Target, the DUF4258 domain-containing protein from Candidatus Methanoperedens nitroreducens: MDFDCSQHAEMKLKERKISKSEAEDIIKNPESVFLDIETGNLVAVGERKSRPGHRLIIVYSSGERIKLITVIDTSRMEIIKMREKRGRWVRIK
Starting binder, a nanobody, numbered sequentially along the chain: QVQLVESGGGLVQAGGSLRLSCAASGFTVSTNNMYWYRQAPGKEREWVAAILKNLGLTEYADSVKGRFTISRDNAKNTVYLQMNSLKPEDTAVYYCYVYRGQRYWGQGTQVTVSA

This is the structural model for those sequences.
């Protein structure tokens, strides 16, 4: 899978010690996928295998190439639940 | 100036079909994510379908998957919603939507599905 990373995404990956391959794996086989209707970005959610109990939230845009926008490592699903409840994120998988 | 004008709504019997159109001006539909929403009487406006910029990947609300198809005609700068196997619960005002630094909505087109 061909990836571009924003400067912000590169910083977040380094800060959280997340490899690009971890992010790629979740995009390829996500637990769930949302569409952010305000931005048009896709949001893949999946288990962080290297840190049990944690999820990665991968924000990316689609195109000829996938571009990583940002990454969130969390053990709490509150942001996902709040965004979905408020209608900003709509579940597509 | 961004404008969205929906058309094609009407009264149709359950099981029937309609095609909605969203004529866009002030921007190019193929380079923007385009959306259909609907609002049934007494309910919040809800997302129905999306066609993503560039490659034109499509996404649908679960309630319409397999029945509705979003598409675009770049030459006419127009987005469509083909609605098949219509049900009374599809009765709503249908809106075209784009985000371009701010939110833009069309005026809406009424779809009424009789039992």
């Amino acid at each position: 899978m061909d990836f571009d990373c924003s400067q912000h995404a590169e910083m977040k990956l380094k800060e959280r010690k997340i490899s690009k391959s971890e992010a790629e794996d979740i995009i390829k086989n996500p637990e769930s996928v949302f569409l952010d209707i305000e931005t048009g970005n896709l949001v893949a959610v999946g288990e962080r295998k290297s840190r049990p109990g944690h999820r990665l939230i991968i924000v990316y845009s689609s195109g000829e190439r996938i571009k990583l926008i940002t990454v969130i490592d969390t053990s709490r699903m509150e942001i996902i639940k709040m965004r979905e409840k408020r209608g900003r994120w709509v579940r597509i998988k | 100036q961004v404008q969205l004008v929906e058309s094609g709504g009407g009264l149709v019997q359950a099981g029937g079909s309609l095609r909605l159109s969203c004529a866009a001006s002030g921007f190019t539909v193929s380079t923007n994510n385009m959306y259909w929403y609907r609002q049934a009487p007494g309910k919040e406006r809800e997302w129905v379908a999306a066609i993503l910029k560039n490659l034109g990947l499509t996404e649908y609300a679960d309630s319409v998957k397999g029945r509705f198809t979003i598409s675009r005609d770049n030459a006419k700068n127009t987005v469509y919603l083909q609605m098949n196997s219509l049900k009374p619960e599809d009765t709503a005002v249908y809106y075209c939507y784009v985000y371009r630094g701010q939110r833009y909505w069309g005026q809406g087109t009424q779809v009424t599905v009789s039992a």

Where does the binder sit? In the model it covers target strand residues L35, D36, G40, N41, L42, S61, V90 and I92, plus loop residues I37, E38, T39, S62 and G63. This surface is mostly greasy, with one acidic residue, E38, beside exposed backbone.

What does the starting binder place there? In CDR1, Y35 lies against target I37. In CDR2, L55 rests on G63 and E64, and E59 on I92. In CDR3, Y99 covers E38 and R103 forms a salt bridge with it. Framework W47 packs against V90 and I92.

How far can the answers be trusted? Every structure and every outcome here is computed, and none has been checked by experiment. Each candidate is compared with the template, the best design so far, which at first is the starting binder.

I would like to ask, if you don't mind, whether Y35V together with L55R is bad news for the binding of the binder.
Prediction: Yes, it's bad news; modelled binding is worse, and the template stays. Y35 in CDR1 covers target I37, and L55 in CDR2 rests on G63 and E64. With both mutations, neither new side chain gets a reliable placement. Valine is much smaller than tyrosine, so it probably covers I37 less well, but the pair can't be separated.

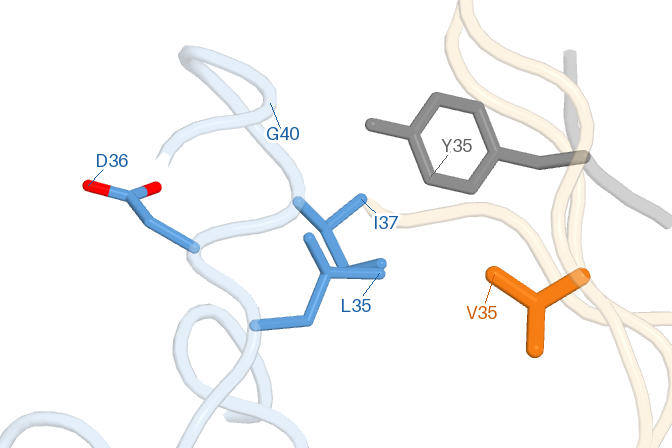
Close-up of Y35V, old side chain gray, new one orange, and target residues L35, D36, I37 and G40 blue. Each close-up shows one of several predicted models, with close polar atoms joined by dashes; some don't hold up in repeat predictions, and the text doesn't count them.

If Y35W and Y99D went into the binder, would the complex with the target be more or less stable?
Prediction: Far less stable, so the template is kept. Y35 sits on target I37, and Y99 in CDR3 sits on E38. The model finds no dependable position for either W35 or D99. Aspartate brings a negative charge towards the negative E38, a likely source of repulsion, though the tryptophan may share the blame.

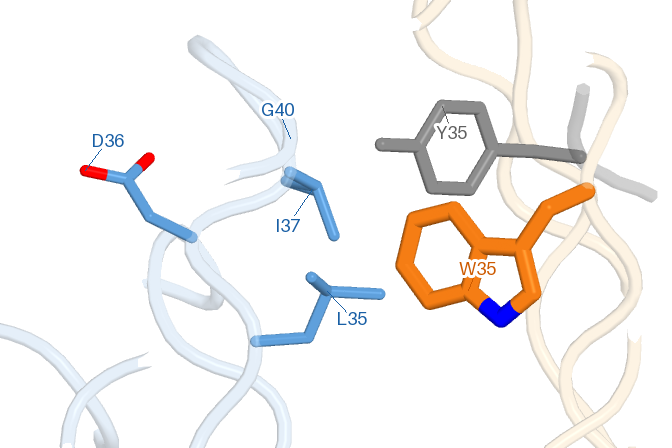
Close-up of Y35W with target residues L35, D36, I37 and G40.

Are L52T and L55R tolerated without loss of affinity?
Prediction: No, a large loss of affinity is expected, and the template is unchanged. Both positions are in CDR2. L52 only grazes target L35, G40 and S62, while L55 lies on G63 and E64. The variant's contacts can't be read with confidence. Threonine is smaller and more polar than leucine, which probably suits the greasy L35 less; the share due to L55R is unknown.

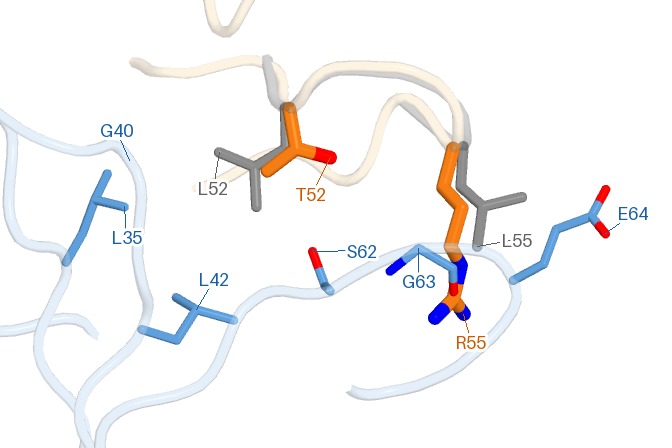
Close-up of L52T and L55R, laid onto the earlier design's pose, with target residues L35, G40, L42, S62, G63 and E64.

Do L52D and Y99R leave binding unchanged?
Prediction: No, binding goes down sharply, and the template remains. L52 lightly touches target L35, G40 and S62; Y99 packs on E38. Neither replacement is placed convincingly. An arginine near E38 might look attractive on charge alone, yet the pair fails. A likely factor is the charged aspartate arriving next to greasy L35.

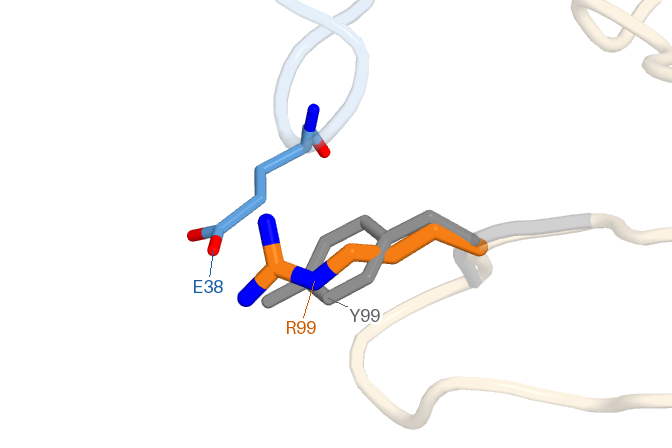
Close-up of Y99R, laid onto the earlier design's pose, with target residue E38.

I would like to ask, if you don't mind, whether L57T together with R103K is bad news for the binding of the binder.
Prediction: No, it's good news; modelled binding is clearly better, and both mutations enter the template. T57 in CDR2 brushes target S62 just as L57 does. In CDR3, K103 has no steady partner, so the salt bridge with E38 disappears. L55 also lets go of E64, while N33 in CDR1 gains a hydrogen bond to the backbone of T39. That gain may help, but the contacts don't fully explain the improvement.

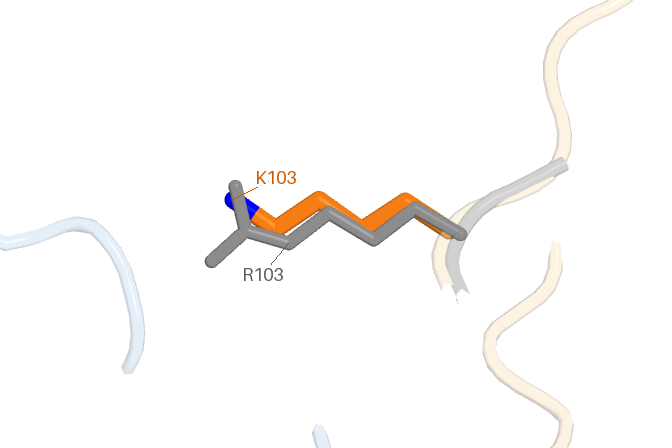
Close-up of R103K, the old binder laid onto the new pose, with no target residue close enough to be drawn.

If N33D and Y35N went into the binder, would the complex with the target be more or less stable?
Prediction: Far less stable, and the template holds. Its N33 hydrogen-bonds to the backbone of target T39, while Y35 both packs on I37 and hydrogen-bonds to that residue's backbone. No trustworthy contacts emerge for D33 or N35. Asparagine is small and polar, so it probably covers I37 poorly, and the new charge at position 33 may add to the harm.

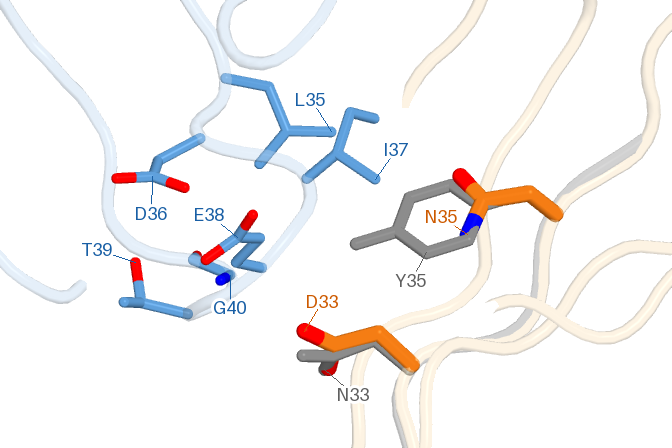
Close-up of Y35N and N33D, laid onto the earlier design's pose, with target residues L35, D36, I37, E38, T39 and G40.

Are Y35N and Y99S tolerated without loss of affinity?
Prediction: No, affinity is plainly lost, and the template stays put. This time the contacts are legible. N35 merely skims target I37, where Y35 packs and hydrogen-bonds. S99 swaps the packing of Y99 on E38 for a hydrogen bond to E38, and N33 loses its bond to the T39 backbone. Two large aromatic rings give way to small polar groups, and the lost coverage is the likely cost.

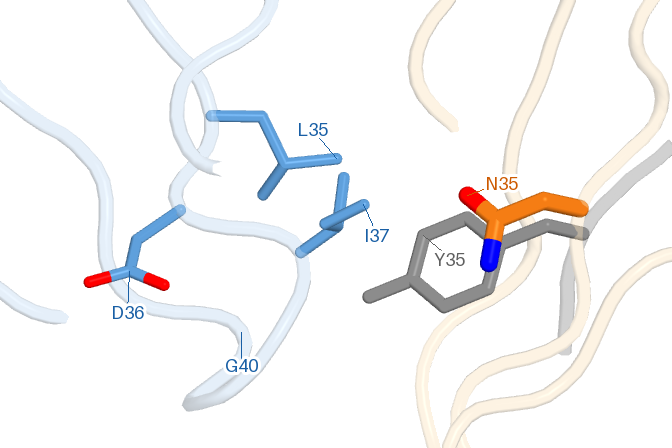
Close-up of Y35N with target residues L35, D36, I37 and G40.

Do Y35M and K103R leave binding unchanged?
Prediction: No, binding goes up clearly, and both mutations join the template. M35 still packs on target I37, without the tyrosine's hydrogen bond. R103 restores the salt bridge with E38. The pose shifts: N33 now also packs on G40 and bonds to its backbone, and framework Y37 bonds to the backbone of I37. In exchange, W47 leaves I92 and Y97 leaves I37. The regained charge pairing probably helps, but the two mutations aren't tested apart.

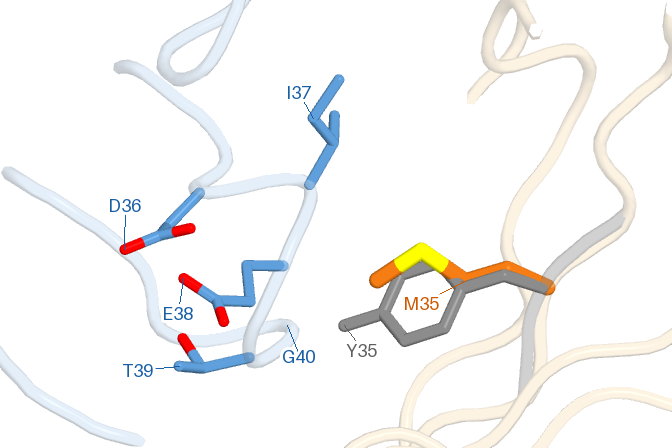
Close-up of Y35M, the old binder laid onto the new pose, with target residues D36, I37, E38, T39 and G40.

I would like to ask, if you don't mind, whether N33S together with Y97F is bad news for the binding of the binder.
Prediction: Yes, it's very bad news, and the template is retained. There, N33 hydrogen-bonds to the backbone of target T39 and G40, and Y97 in CDR3 packs on E38 and bonds to its backbone. In the variant the binder takes a different pose, with S33 against I37 and F97 just reaching V90. Phenylalanine lacks tyrosine's hydroxyl, so its side chain can't make that hydrogen bond, which is a plausible part of the loss.

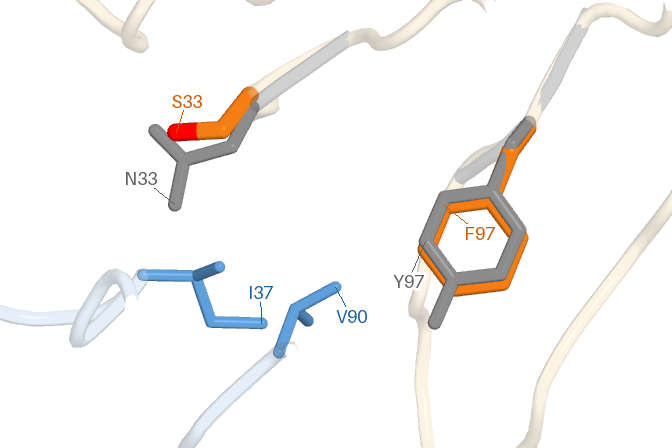
Close-up of N33S and Y97F, the old binder laid onto the new pose, with target residues I37 and V90.

If Y97N and Y99I went into the binder, would the complex with the target be more or less stable?
Prediction: Far less stable, leaving the template as it is. Y97 packs on target E38 and bonds to its backbone, while Y99 packs on E38 and T39. The model can't settle N97 or I99 with any certainty. Both mutations remove an aromatic ring, so the cover over E38 probably thins, though which one matters more is open.

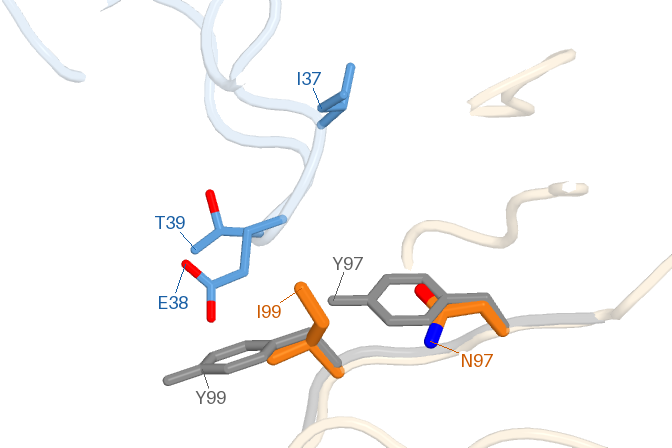
Close-up of Y99I and Y97N, laid onto the earlier design's pose, with target residues I37, E38 and T39.

Are S30R and T57S tolerated without loss of affinity?
Prediction: Yes, tolerated with affinity about unchanged; the template is not replaced. S30 in CDR1 and T57 in CDR2 have no steady contact with the target, and neither do R30 and S57. L55 picks up some packing on E64, with no visible benefit. Side chains that touch nothing probably have little to lose.

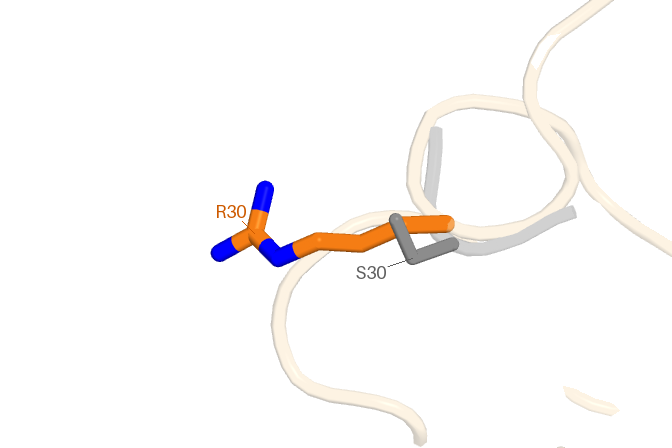
Close-up of S30R, with no target residue close enough to be drawn.

Do S30R and L55G leave binding unchanged?
Prediction: Yes, roughly unchanged, and the template stands. R30 again finds no partner. L55 packs on target G63, and G55, having no side chain, gives that contact up. The result suggests that this contact contributes little, unless R30 quietly compensates.

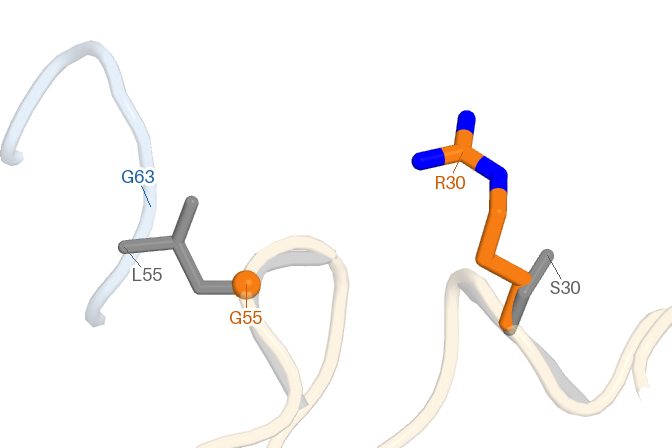
Close-up of L55G and S30R with target residue G63.

I would like to ask, if you don't mind, whether S30R together with T31S is bad news for the binding of the binder.
Prediction: No, neither good nor bad, and the template carries on. Both positions are in CDR1, and neither the old nor the new side chains hold a steady contact with the target. Threonine and serine are also close relatives, so a small effect is unsurprising.

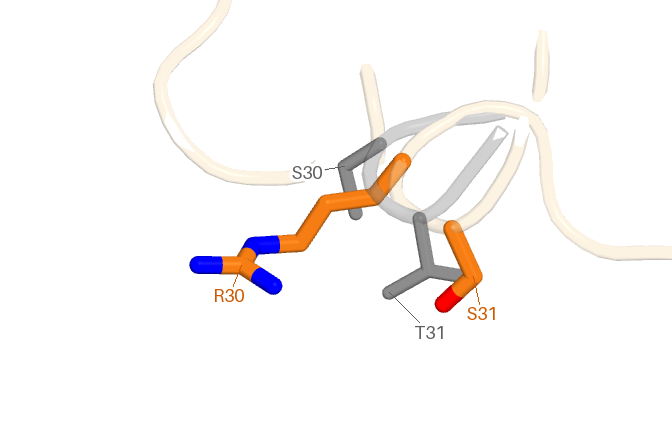
Close-up of S30R and T31S, with no target residue close enough to be drawn.

If E59M and R103N went into the binder, would the complex with the target be more or less stable?
Prediction: Far less stable, so the template survives. E59 in CDR2 packs on target L35 and I92, and R103 holds its salt bridge with E38. Neither M59 nor N103 has a dependable placement. Asparagine is uncharged and can't form a salt bridge with E38, a likely part of the damage; what E59M adds is unclear.

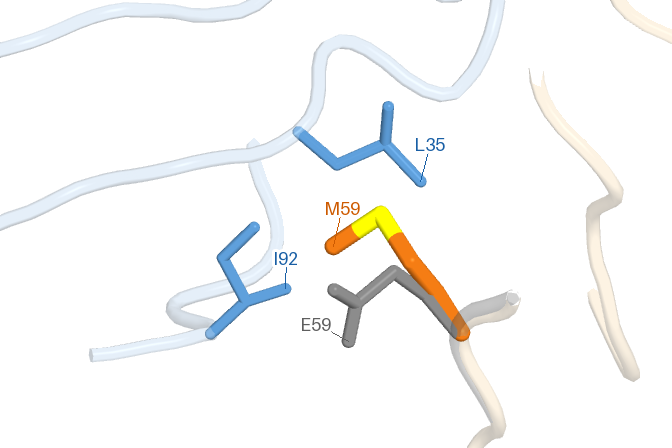
Close-up of E59M, laid onto the earlier design's pose, with target residues L35 and I92.

Are N33R and L55M tolerated without loss of affinity?
Prediction: No, affinity drops heavily, and the template is kept. N33 packs on target G40 and bonds to the backbone of T39 and G40; L55 packs on G63. The modelled contacts of R33 and M55 are too uncertain to use. Arginine is far bulkier than asparagine and probably doesn't fit the same space, though L55M is not excluded as a cause.

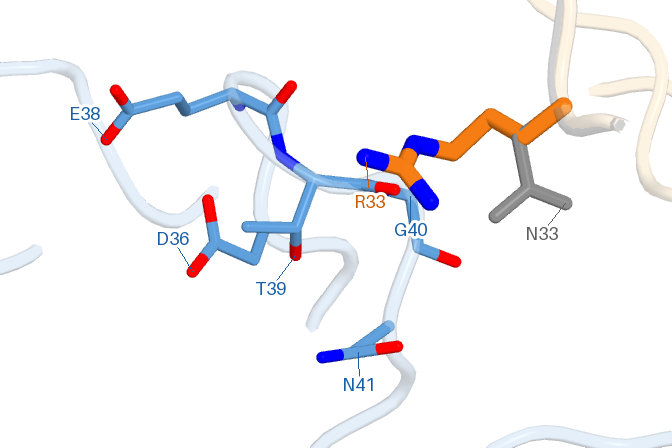
Close-up of N33R, laid onto the earlier design's pose, with target residues D36, E38, T39, G40 and N41.

Do L52F and Y97R leave binding unchanged?
Prediction: No, binding goes down by a wide margin, and the template persists. L52 packs on target L42; Y97 packs on E38 and bonds to its backbone. No firm position appears for F52 or R97. Arginine offers a charge to E38 but loses the aromatic ring, which may be the poorer bargain. The bulkier phenylalanine could also contribute.

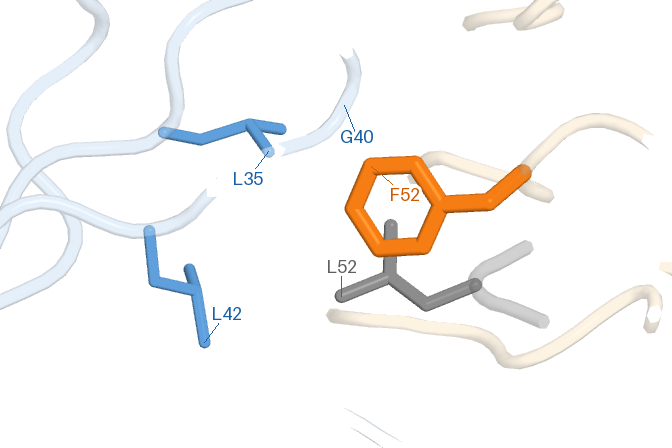
Close-up of L52F with target residues L35, G40 and L42.

I would like to ask, if you don't mind, whether N33K together with M35D is bad news for the binding of the binder.
Prediction: Yes, it's very bad news, and the template is untouched. N33 serves the backbone of target T39 and G40, and M35 packs on I37. K33 and D35 both lack a believable placement. A charged aspartate is a poor match for greasy I37, which probably accounts for some of the loss, with the long lysine a second suspect.

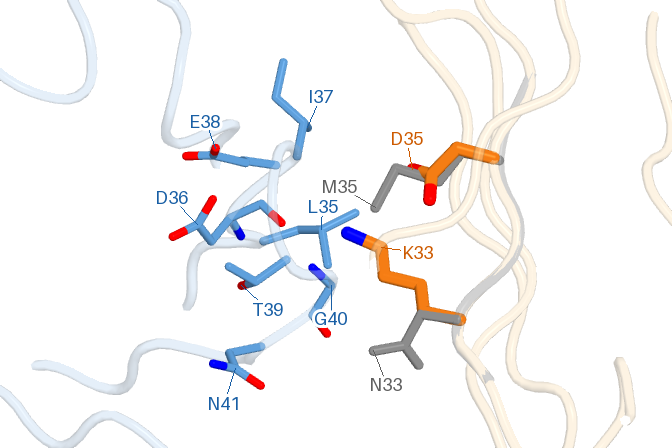
Close-up of N33K and M35D, laid onto the earlier design's pose, with target residues L35, D36, I37, E38, T39, G40 and N41.

If L52V and Y97K went into the binder, would the complex with the target be more or less stable?
Prediction: Far less stable, and the template does not change. L52 packs on target L42, and Y97 on E38, with a bond to its backbone. The model is unsure where V52 and K97 go. Valine stays greasy and is only a little smaller than leucine, so the loss of the aromatic Y97 is the likelier problem, though this is not isolated.

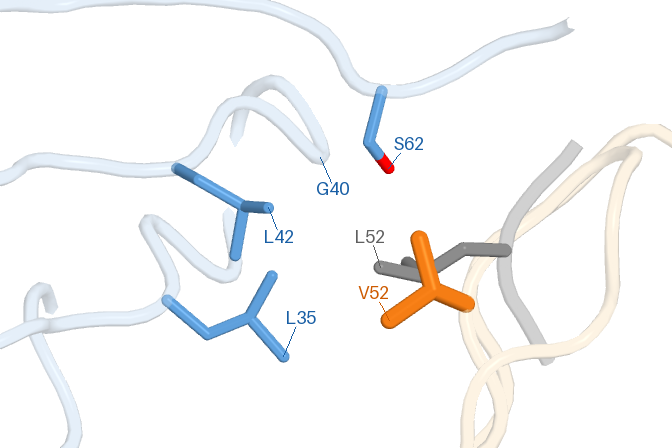
Close-up of L52V with target residues L35, G40, L42 and S62.

Are L55T and Y97F tolerated without loss of affinity?
Prediction: No, affinity falls steeply, and the template is still preferred. T55 loses the packing on target G63. F97 moves onto I37, without the contacts Y97 makes with E38. The pose shifts, W47 gains I92 and L52 gains L35, but N33 loses G40 and both backbone bonds. As L55G costs little beside S30R, the missing hydroxyl at position 97 is the stronger suspect.

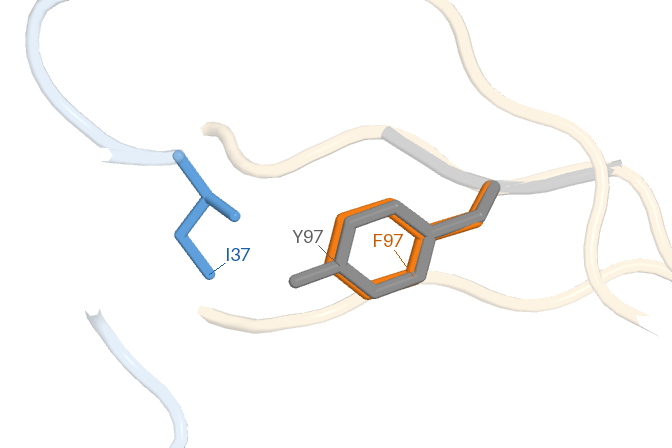
Close-up of Y97F, the old binder laid onto the new pose, with target residue I37.

Which design is best overall? It is the template formed when Y35M and K103R are added to L57T. Since position 103 returns to arginine, it differs from the starting binder only by Y35M and L57T. Its predicted binding is far better than the start's, and its modelled interface is held with moderate confidence.
Final binder: QVQLVESGGGLVQAGGSLRLSCAASGFTVSTNNMMWYRQAPGKEREWVAAILKNLGTTEYADSVKGRFTISRDNAKNTVYLQMNSLKPEDTAVYYCYVYRGQRYWGQGTQVTVSA

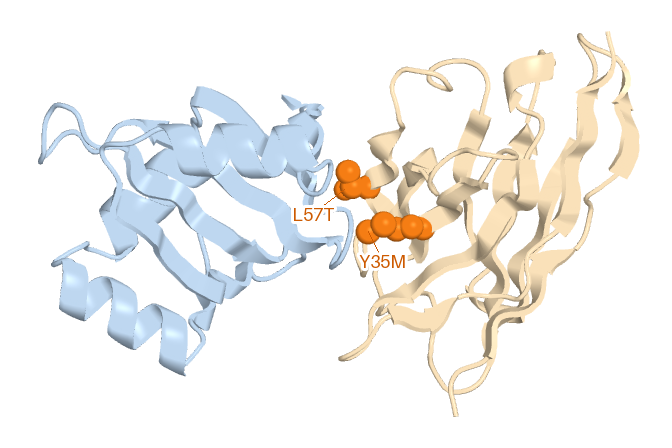
The whole final complex, target pale blue and binder pale orange, with the side chains that differ from the start as orange spheres.

What does this target want from a binder? The predictions favor a greasy side chain at position 35 to cover target I37: methionine is in the best design and tyrosine serves the earlier ones, while valine, tryptophan, asparagine and aspartate all appear in losing pairs. They favor asparagine at 33, bonding to the backbone of T39 and G40; aspartate, serine, arginine and lysine there all come with large losses.

What suits E38? The predictions favor tyrosines at 97 and 99, with arginine at 103 for the salt bridge. Every replacement tried at 97 or 99 is in a losing pair, including the positively charged ones, so charge alone doesn't seem to replace an aromatic ring. Lysine at 103 is acceptable in one improved design, so the salt bridge looks helpful rather than essential.

And the rest? Leucine at 52, against L42, and glutamate at 59, against L35 and I92, are best left alone, though their replacements are never tested singly. Position 55 looks more forgiving, since glycine there is roughly neutral. Positions 30, 31 and 57 have little contact and offer room for change, but little expected gain from the neutral swaps seen here. What to avoid, on these predictions, is charge against I37, bulk in place of N33, and the loss of the tyrosines over E38.